# Substitutions in an antibody against a DUF6973 protein

The target was a DUF6973 domain-containing protein from Corynebacterium, and the sequence used may be just one domain of it.

Target sequence: MDCTRAKSAIQEAERISGQRFPGPSGDNIQDADRHCIWQALTTVRSHADLARRIAQAHERDRPGPPRSTHMARTSNRTGRDVVLRHENHGSGAVNECHAAADNGRLVII

The binder was an antibody Fv, the paired variable domains of a heavy chain (HC) and a light chain (LC).

Starting design: VH: QVQLVQSGAEVKKPGASVKVSCKAFGYTSTDSVMHWVRQAPGQGLEWVGWIQIEYGATRYAQKFQGRVTMTRDTSISTAYMELSRLRSDDTAVYYCARDLYSPDYYSISWGQGTMVTVSS VL: DIQMTQSPSSVSASVGDRVTIACQASQYISSNLNWYQQRPGKAPQLLIYKASTLQSGVPSRFSGSGSGTDFTLTINSLQPEDFATYYCQQDYKPPQTFGGGTKLEIK

The predicted pose of the binder on its target:
């Protein structure tokens, strides 16, 4: 159940961020937004500890350059924090991720 | 606690360029965003754009697109805003503001402002 | 662009009064609204972020409310040091935009 919710959140985040920031992915604003939304939705639908542990496991399974890892960690933390700090439900968390991306608050390579 | 110190006042003729610096002192995070905001005499605040300090991504208000360039030099904790093809209505105090966003808090620190006067 | 309409443009009040300043966005901005105080000759200072969260070190007589498009700054028990101009600002979607300001004059 928890892995199914996390996988569904990844797919939904990809759709939402691709619609908001069209074009190819790759350490850009779309990618930062996607990580934020993925972690926010997982936190809303389950809990922040699961979201964090899944992100850490993904990182270990698919290691990347330090700058890309830093970008992902920053976006992931923001997505979890948006939910925890404001007790937001899904649509509110998505809007806050978009605002963070648009205002340079997510790291972009 | 970050303190921002800006370069001194400038007097320029129409058509010239100006480059304002903003140096950060104290704790400095590369995850921060430097905003530039101007205020014409007796007027309100106008956002010019932002630069993300770590990797240099920028976003400018459309009215400044093509005339403004924002850069930074992380080795000396300094951000820059260059405005070209100056005209009299560019006369304003130009502020830098460091937007620091983290899971635990939101803070913003402002420089003291730099007066740029454009006159014939 | 998101236009921020601030009212009133100026207000005169006495020490101890309650003052309310309104800010309206031309489109939805969630709670991504900040309030600034600017004293003459000084840089703006953040009072409130996310519509209602008081910045550290800001007196509790300041409060903010609202979401979506309609926002309010309230100053309870006005003090002499509150003489300043107040601006709302949205950080939802670039370009970030400010209200026209409210000049608070103390009688």
């Amino acid at each position: 159940m928890d892995c199914t919710r996390a996988k569904s959140a990844i797919q939904e985040a990809e759709r939402i961020s691709g619609q908001r920031f069209p074009g190819p992915s790759g350490d850009n604003i779309q990618d930062a937004d996607r990580h934020c939304i993925w972690q926010a939705l997982t936190t809303v639908r389950s809990h922040a500890d699961l979201a964090r542990r899944i992100a850490q496991a993904h990182e270990r399974d698919r290691p990347g350059p330090p700058r890309s890892t830093h970008m992902a960690r920053t976006s992931n933390r923001t997505g979890r924090d948006v939910v925890l700090r404001h007790e937001n439900h899904g649509s509110g968390a998505v809007n806050e991720c978009h605002a963070a991306a648009d205002n340079g608050r997510l790291v972009i390579i | 606690q970050v303190q921002l110190v800006q370069s001194g006042a400038e007097v320029k003729k129409p058509g010239a360029s100006v480059k304002v610096s903003c140096k950060a002192f104290g704790y400095t995070s590369t995850d921060s965003v430097m905003h530039w905001v101007r205020q014409a005499p007796g007027q309100g605040l106008e956002w010019v754009g932002w630069i993300q300090i770590e990797y240099g991504a920028t976003r400018y208000a459309q009215k400044f697109q093509g005339r403004v360039t924002m850069t930074r030099d992380t080795s000396i904790s300094t951000a820059y805003m260059e405005l070209s093809r100056l005209r009299s209505d560019d006369t304003a105090v130009y502020y830098c503001a460091r937007d620091l966003y983290s899971p635990d808090y939101y803070s913003i620190s402002w420089g003291q402002g730099t007066m740029v006067t454009v006159s014939s | 662009d998101i236009q921020m309409t601030q009212s009133p443009s100026s207000v005169s009040a006495s020490v101890g009064d309650r003052v309310t300043i309104a800010c309206q966005a031309s489109q939805y901005i969630s709670s991504n609204l900040n309030w600034y105080q600017q004293r003459p000759g000084k840089a703006p200072q953040l009072l409130i972020y996310k519509a209602s969260t008081l910045q550290s070190g800001v007196p509790s007589r300041f409060s903010g409310s609202g979401s979506g498009t309609d926002f309010t700054l309230t100053i309870n028990s006005l003090q002499p040091e509150d003489f300043a101009t107040y601006y709302c600002q949205q950080d939802y979607k670039p370009p970030q935009t400010f209200g026209g300001g409210t000049k608070l004059e103390i009688k």

The site on the target included a loop running from G104 to I109 and neighbouring helical residues, among them R67, H70 and most of the stretch from N95 to N103.

Antibody residues carry an HC or LC label and are numbered sequentially along each chain; unlabelled residues belong to the target. Each trial was made on the best design so far, called the template. All structures and binding effects were computed, not measured.

## Trial 1: HC Y101->W

HC Y101, in CDR-H3, rested against target R105 and was replaced by tryptophan. According to the prediction, this probably improved binding, and the variant became the template. The tryptophan kept R105 and also reached target T78 and A100, so its larger ring likely covered surface that tyrosine had left open.

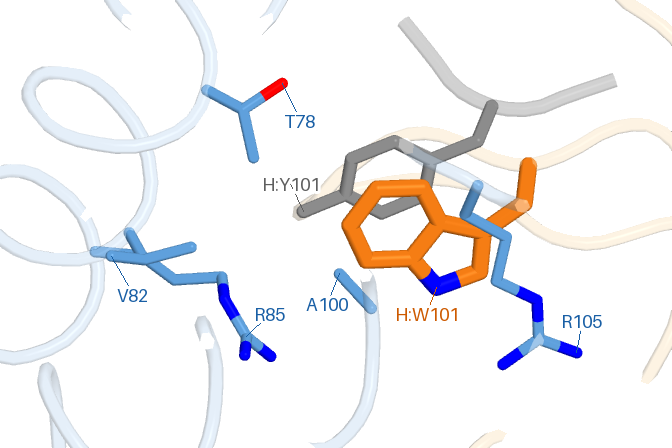
HC Y101->W, with the old side chain gray, the new one orange and target residues, including T78, A100 and R105, blue. These views use one predicted model apiece and draw its polar contacts as dashes; the text counts only contacts that most of the models share.

## Trial 2: LC Y92->L

Leucine replaced LC Y92, a CDR-L3 residue lying against target N95 and A99. The mutant was expected to bind less avidly than the template and was dropped. Its backbone hydrogen-bonded to target N103, but both earlier contacts disappeared. A branched, purely nonpolar side chain may have been a poor partner for the amide of N95.

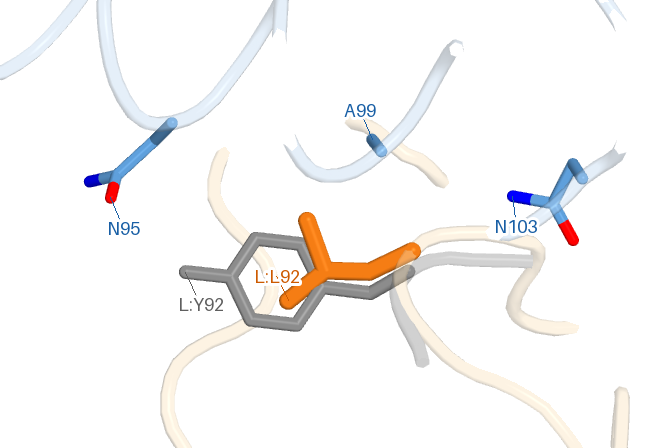
LC Y92->L beside target N95, A99 and N103.

## Trial 3: HC E54->W

HC E54, in CDR-H2, hydrogen-bonded to target H70 before it was changed to tryptophan. Predicted binding was weaker than that of the template, which was kept. The tryptophan found no stable contact, although HC D31 picked up a hydrogen bond to H70. The rigid ring was perhaps too bulky to settle there.

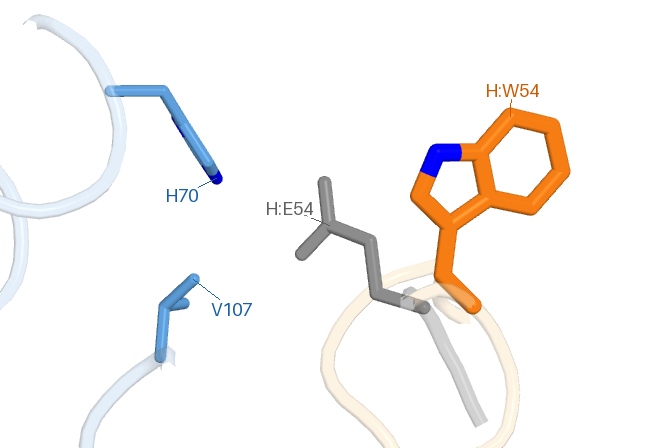
HC E54->W near target H70 and V107.

## Trial 4: HC W50->D and LC D91->Y

This trial put aspartate at HC W50 and tyrosine at LC D91. HC W50 had covered target D102, N103 and G104 and hydrogen-bonded to the D102 backbone. LC D91 had lain against target R105 in a salt bridge, its backbone bonded to N103.

The pair was predicted to impair binding severely and was discarded. The antibody adopted a different pose, with HC D50 grazing target P22 and LC Y91 against P24. Losing both an aromatic surface and a charge pair may have undone the original arrangement.

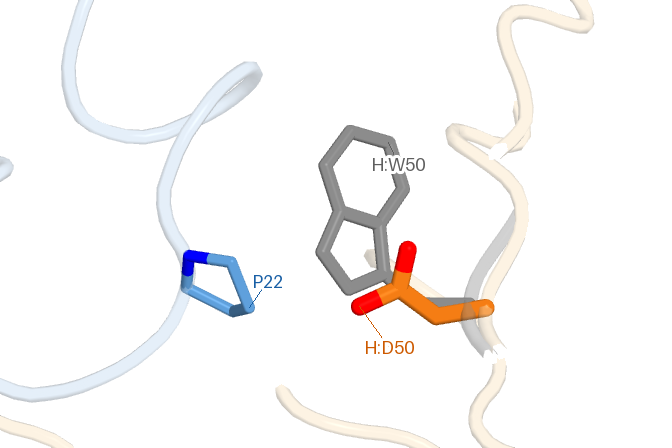
HC W50->D near target P22, with the old binder laid onto the new pose.

## Trial 5: HC Y55->V and LC D91->L

Valine replaced HC Y55, which contacted target R67, H70, V107 and I109, while leucine replaced LC D91, the partner of R105 and N103. The mutant was expected to bind far less avidly, so the template stood. The antibody could not be placed reliably on the target. Either the lost ring or the lost charge, or both, could have been responsible.

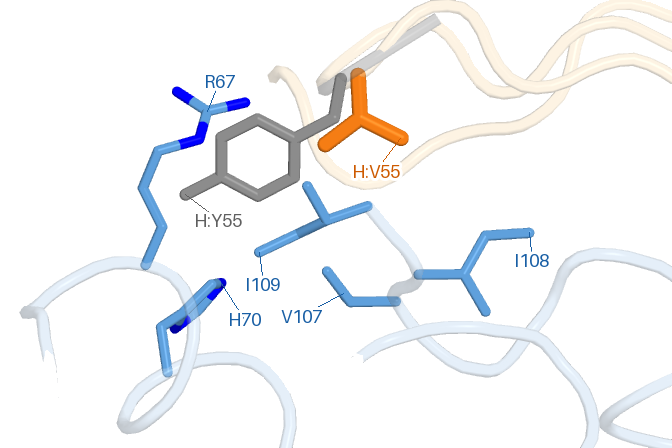
HC Y55->V with target R67, H70, V107 and I109.

## Trial 6: HC D99->R

HC D99, in CDR-H3, formed another salt bridge to target R105 and was switched to arginine. Against the template, computed binding was much weaker, and the aspartate stayed. No trustworthy pose emerged. In the original arrangement, the substitution would have put two positive charges together, plausibly turning attraction into repulsion.

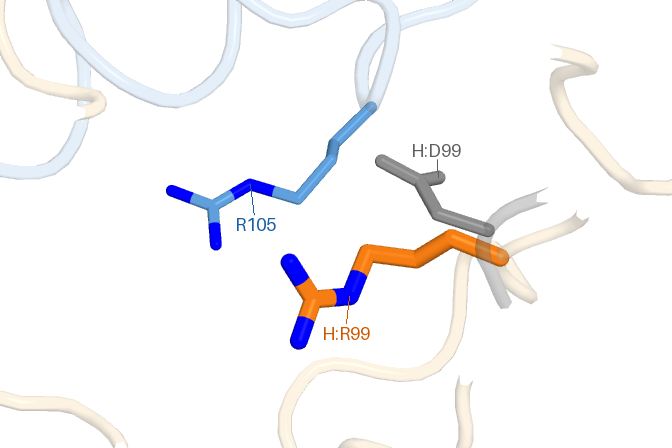
HC D99->R beside target R105.

## Trial 7: HC R59->I

Isoleucine replaced HC R59, a CDR-H2 residue salt-bridged to target D102. The modelling indicated that this probably impaired binding greatly, and it was set aside. The binding geometry was left uncertain, but a short, uncharged side chain could not have supplied the salt bridge, whose loss was the likely cause.

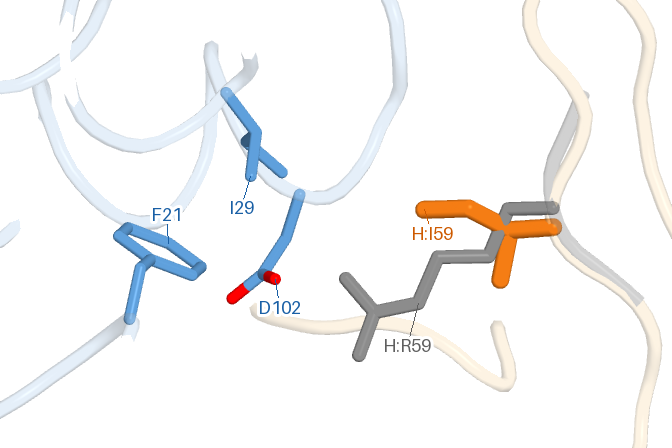
HC R59->I laid onto the earlier design's pose, with target F21, I29 and D102.

## Trial 8: LC Y92->N

LC Y92, still against target N95 and A99, was changed to asparagine. The mutant was expected to bind about as well as the template, which was retained. The new amide hydrogen-bonded to N95. That bond, which a leucine side chain could not make, may have offset the lost ring contacts.

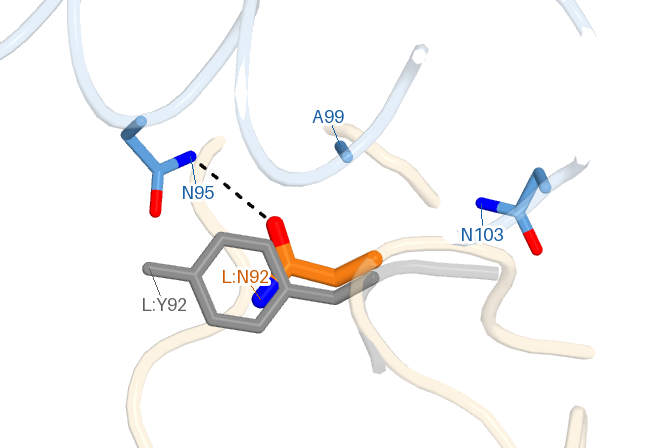
LC Y92->N with target N95, A99 and N103.

## Trial 9: LC D91->Y

Tyrosine was now tried by itself at LC D91, which engaged target R105 and N103. Predicted binding was far weaker than the template's, and the variant was dropped. No dependable pose was found, so the lost salt bridge and added bulk remained inferred causes. This substitution alone sufficed for a large loss, leaving the separate effect of HC W50->D in trial 4 unknown.

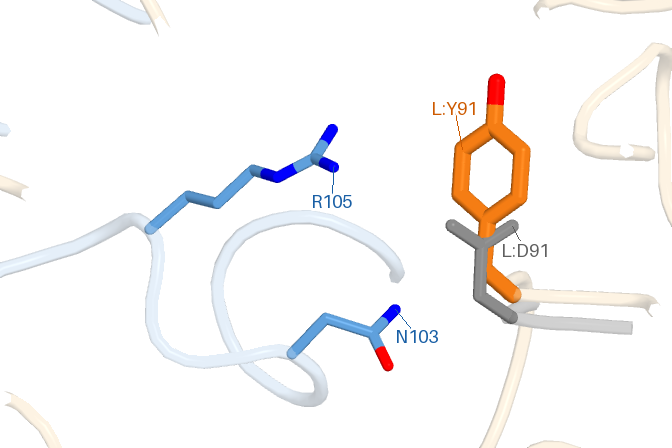
LC D91->Y beside target N103 and R105.

## Trial 10: HC Y106->F and LC Y92->H

Phenylalanine replaced HC Y106, which only brushed target R105, and histidine replaced LC Y92 against N95 and A99. Together they made little difference to predicted binding, and neither was kept. HC F106 still skimmed R105, while LC H92 lightly touched target A99, D102 and N103. These sparse contacts did not explain why the variant held level.

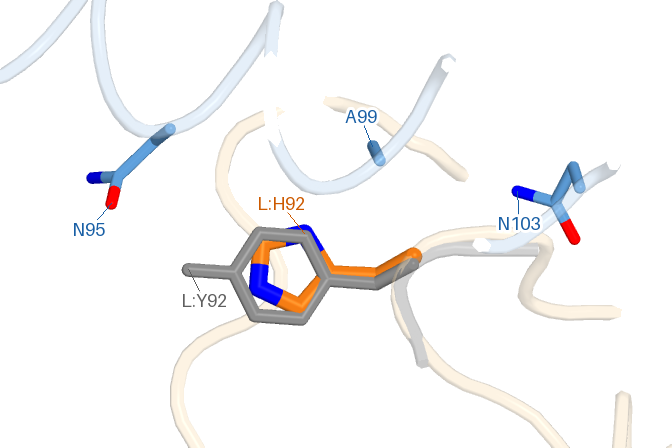
LC Y92->H near target N95, A99 and N103.

## Trial 11: HC Y55->E

HC Y55, spanning target R67, H70, V107 and I109, was exchanged for glutamate. The mutant was expected to bind less avidly than the template and was not pursued. Glutamate formed a salt bridge with R67 and kept V107, but lost H70 and I109. Nearby, HC Q52 lost its contact with V107, and HC E54 its bond to H70. The new charge pair apparently could not replace a broad ring on this partly hydrophobic patch.

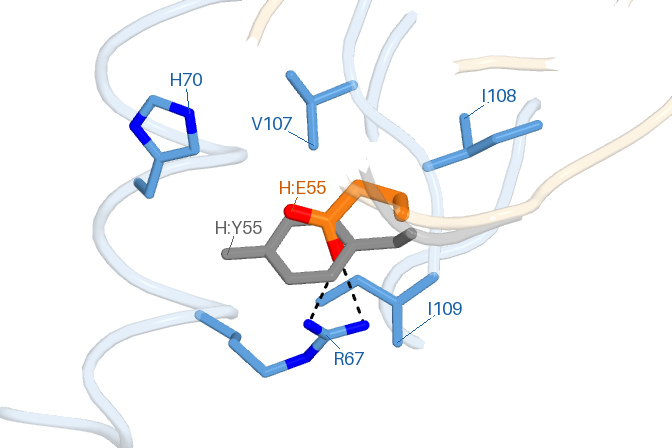
HC Y55->E with target R67, H70, V107 and I109.

## Trial 12: HC E54->M and LC N32->F

Methionine replaced HC E54, the hydrogen-bond partner of target H70, and phenylalanine replaced LC N32, a CDR-L1 residue that scarcely reached A99. Compared with the template, modelled binding was stronger, and both substitutions were carried forward.

HC M54 lay against H70, which gained a hydrogen bond from HC Y55, and LC F32 covered target N95, E96 and A99. A close approach between the positive charges of LC K93 and target R20 also disappeared. Better packing at either position may have helped, but neither substitution was tested alone.

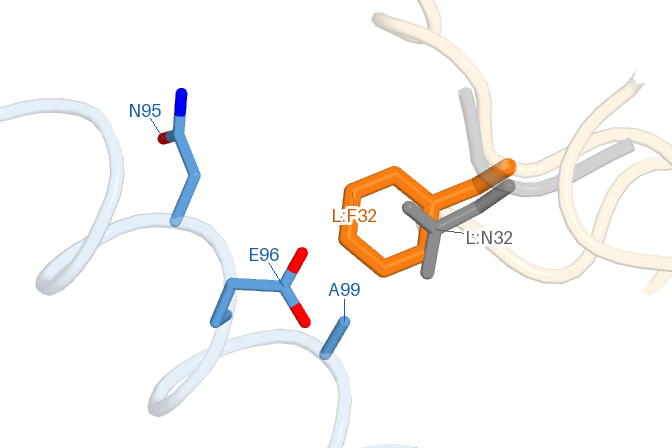
LC N32->F beside target N95, E96 and A99.

## Trial 13: HC A57->T and HC D99->Y

HC A57, against target I108, became threonine, while HC D99, paired with R105, became tyrosine. The combination was predicted to impair binding sharply and was discarded.

HC T57 kept I108 and hydrogen-bonded to its backbone, but HC Y99 made no lasting contact. HC W101 also lost target T78 and A100, and HC P103 lost V82. Given trial 6, removing the aspartate was the likelier cause, although the two effects were not separated.

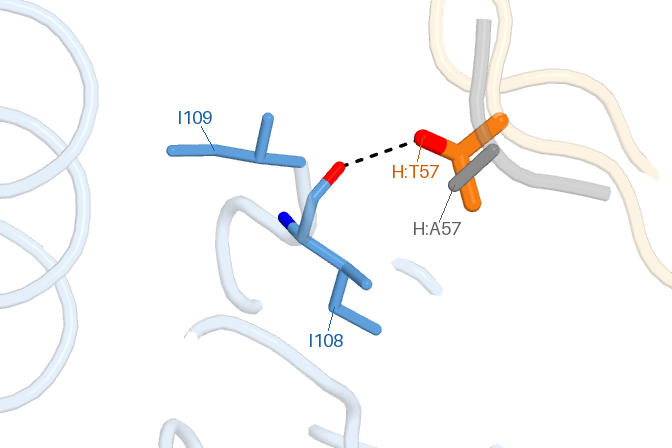
HC A57->T near target I108 and I109.

## Trial 14: LC P94->A

Alanine replaced LC P94, which rested on target D102. The mutant was expected to bind more avidly than the template and took its place. The alanine backbone hydrogen-bonded to D102. In addition, HC R59 reached target I29, the LC Y92 backbone bonded to R20, and LC K93 settled against R20. Unlike proline, alanine has a backbone NH and no constraining ring, which may have let CDR-L3 fit more closely.

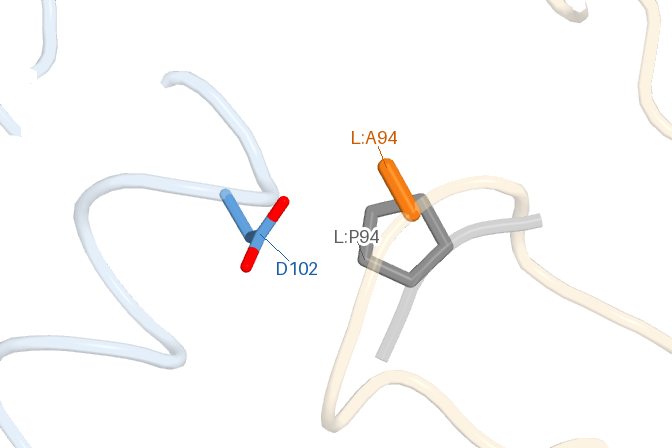
LC P94->A beside target D102.

## Trial 15: HC V33->T

HC V33, in CDR-H1, touched target G104 and was changed to threonine. Predicted binding was roughly equivalent to the template's, so valine stayed. The similarly shaped threonine hydrogen-bonded to the G104 backbone, a gain perhaps cancelled by the cost of taking its hydroxyl out of water.

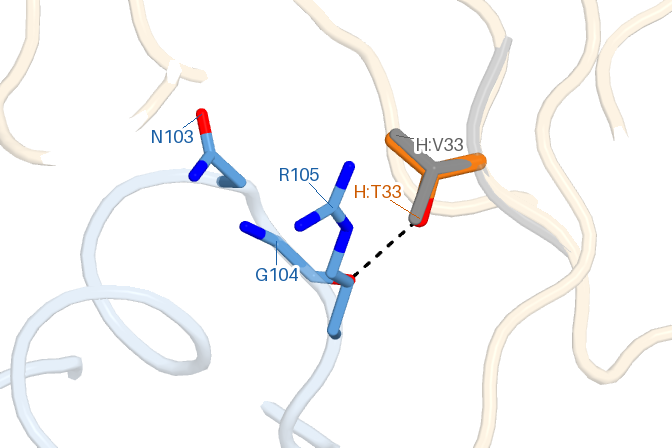
HC V33->T with target N103, G104 and R105.

## The best design and what the target favored

The best design was the template from trial 14, carrying HC E54->M, HC Y101->W, LC N32->F and LC P94->A. It was predicted to bind far better than the starting design, and its interface was modelled with confidence.

Final design: VH: QVQLVQSGAEVKKPGASVKVSCKAFGYTSTDSVMHWVRQAPGQGLEWVGWIQIMYGATRYAQKFQGRVTMTRDTSISTAYMELSRLRSDDTAVYYCARDLWSPDYYSISWGQGTMVTVSS VL: DIQMTQSPSSVSASVGDRVTIACQASQYISSFLNWYQQRPGKAPQLLIYKASTLQSGVPSRFSGSGSGTDFTLTINSLQPEDFATYYCQQDYKAPQTFGGGTKLEIK

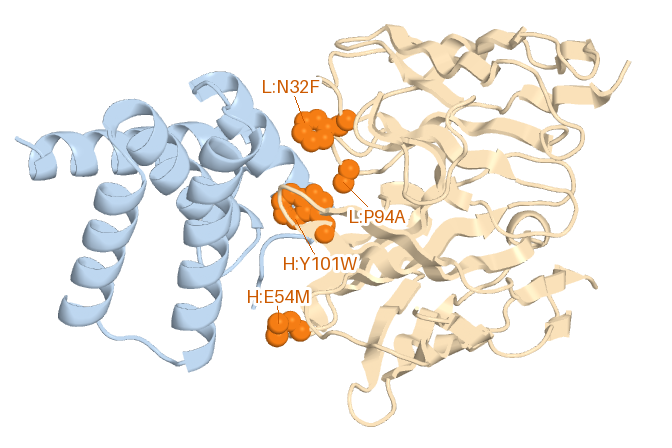
The final complex, with the target pale blue, the binder pale orange and side chains that differ from the start as orange spheres.

The predictions favored keeping the charge pairs: aspartates at HC 99 and LC 91 for target R105, and arginine at HC 59 for target D102. HC W50 and HC Q52 bonded to the target backbone in the models, though neither was varied alone.

Around this core, they favored broad aromatic side chains, with tryptophan at HC 101 and tyrosine at HC 55. Phenylalanine at LC 32 and flexible methionine at HC 54 were favored as a pair, and alanine was preferred to proline at LC 94. LC 92 tolerated the side chains able to hydrogen-bond, and HC 33 accepted valine or threonine.

The predictions argued against removing or reversing the core charges, and against tryptophan at HC 54, glutamate at HC 55 or leucine at LC 92. A new hydrogen bond or salt bridge did not ensure better predicted binding, especially when existing packing was lost in exchange.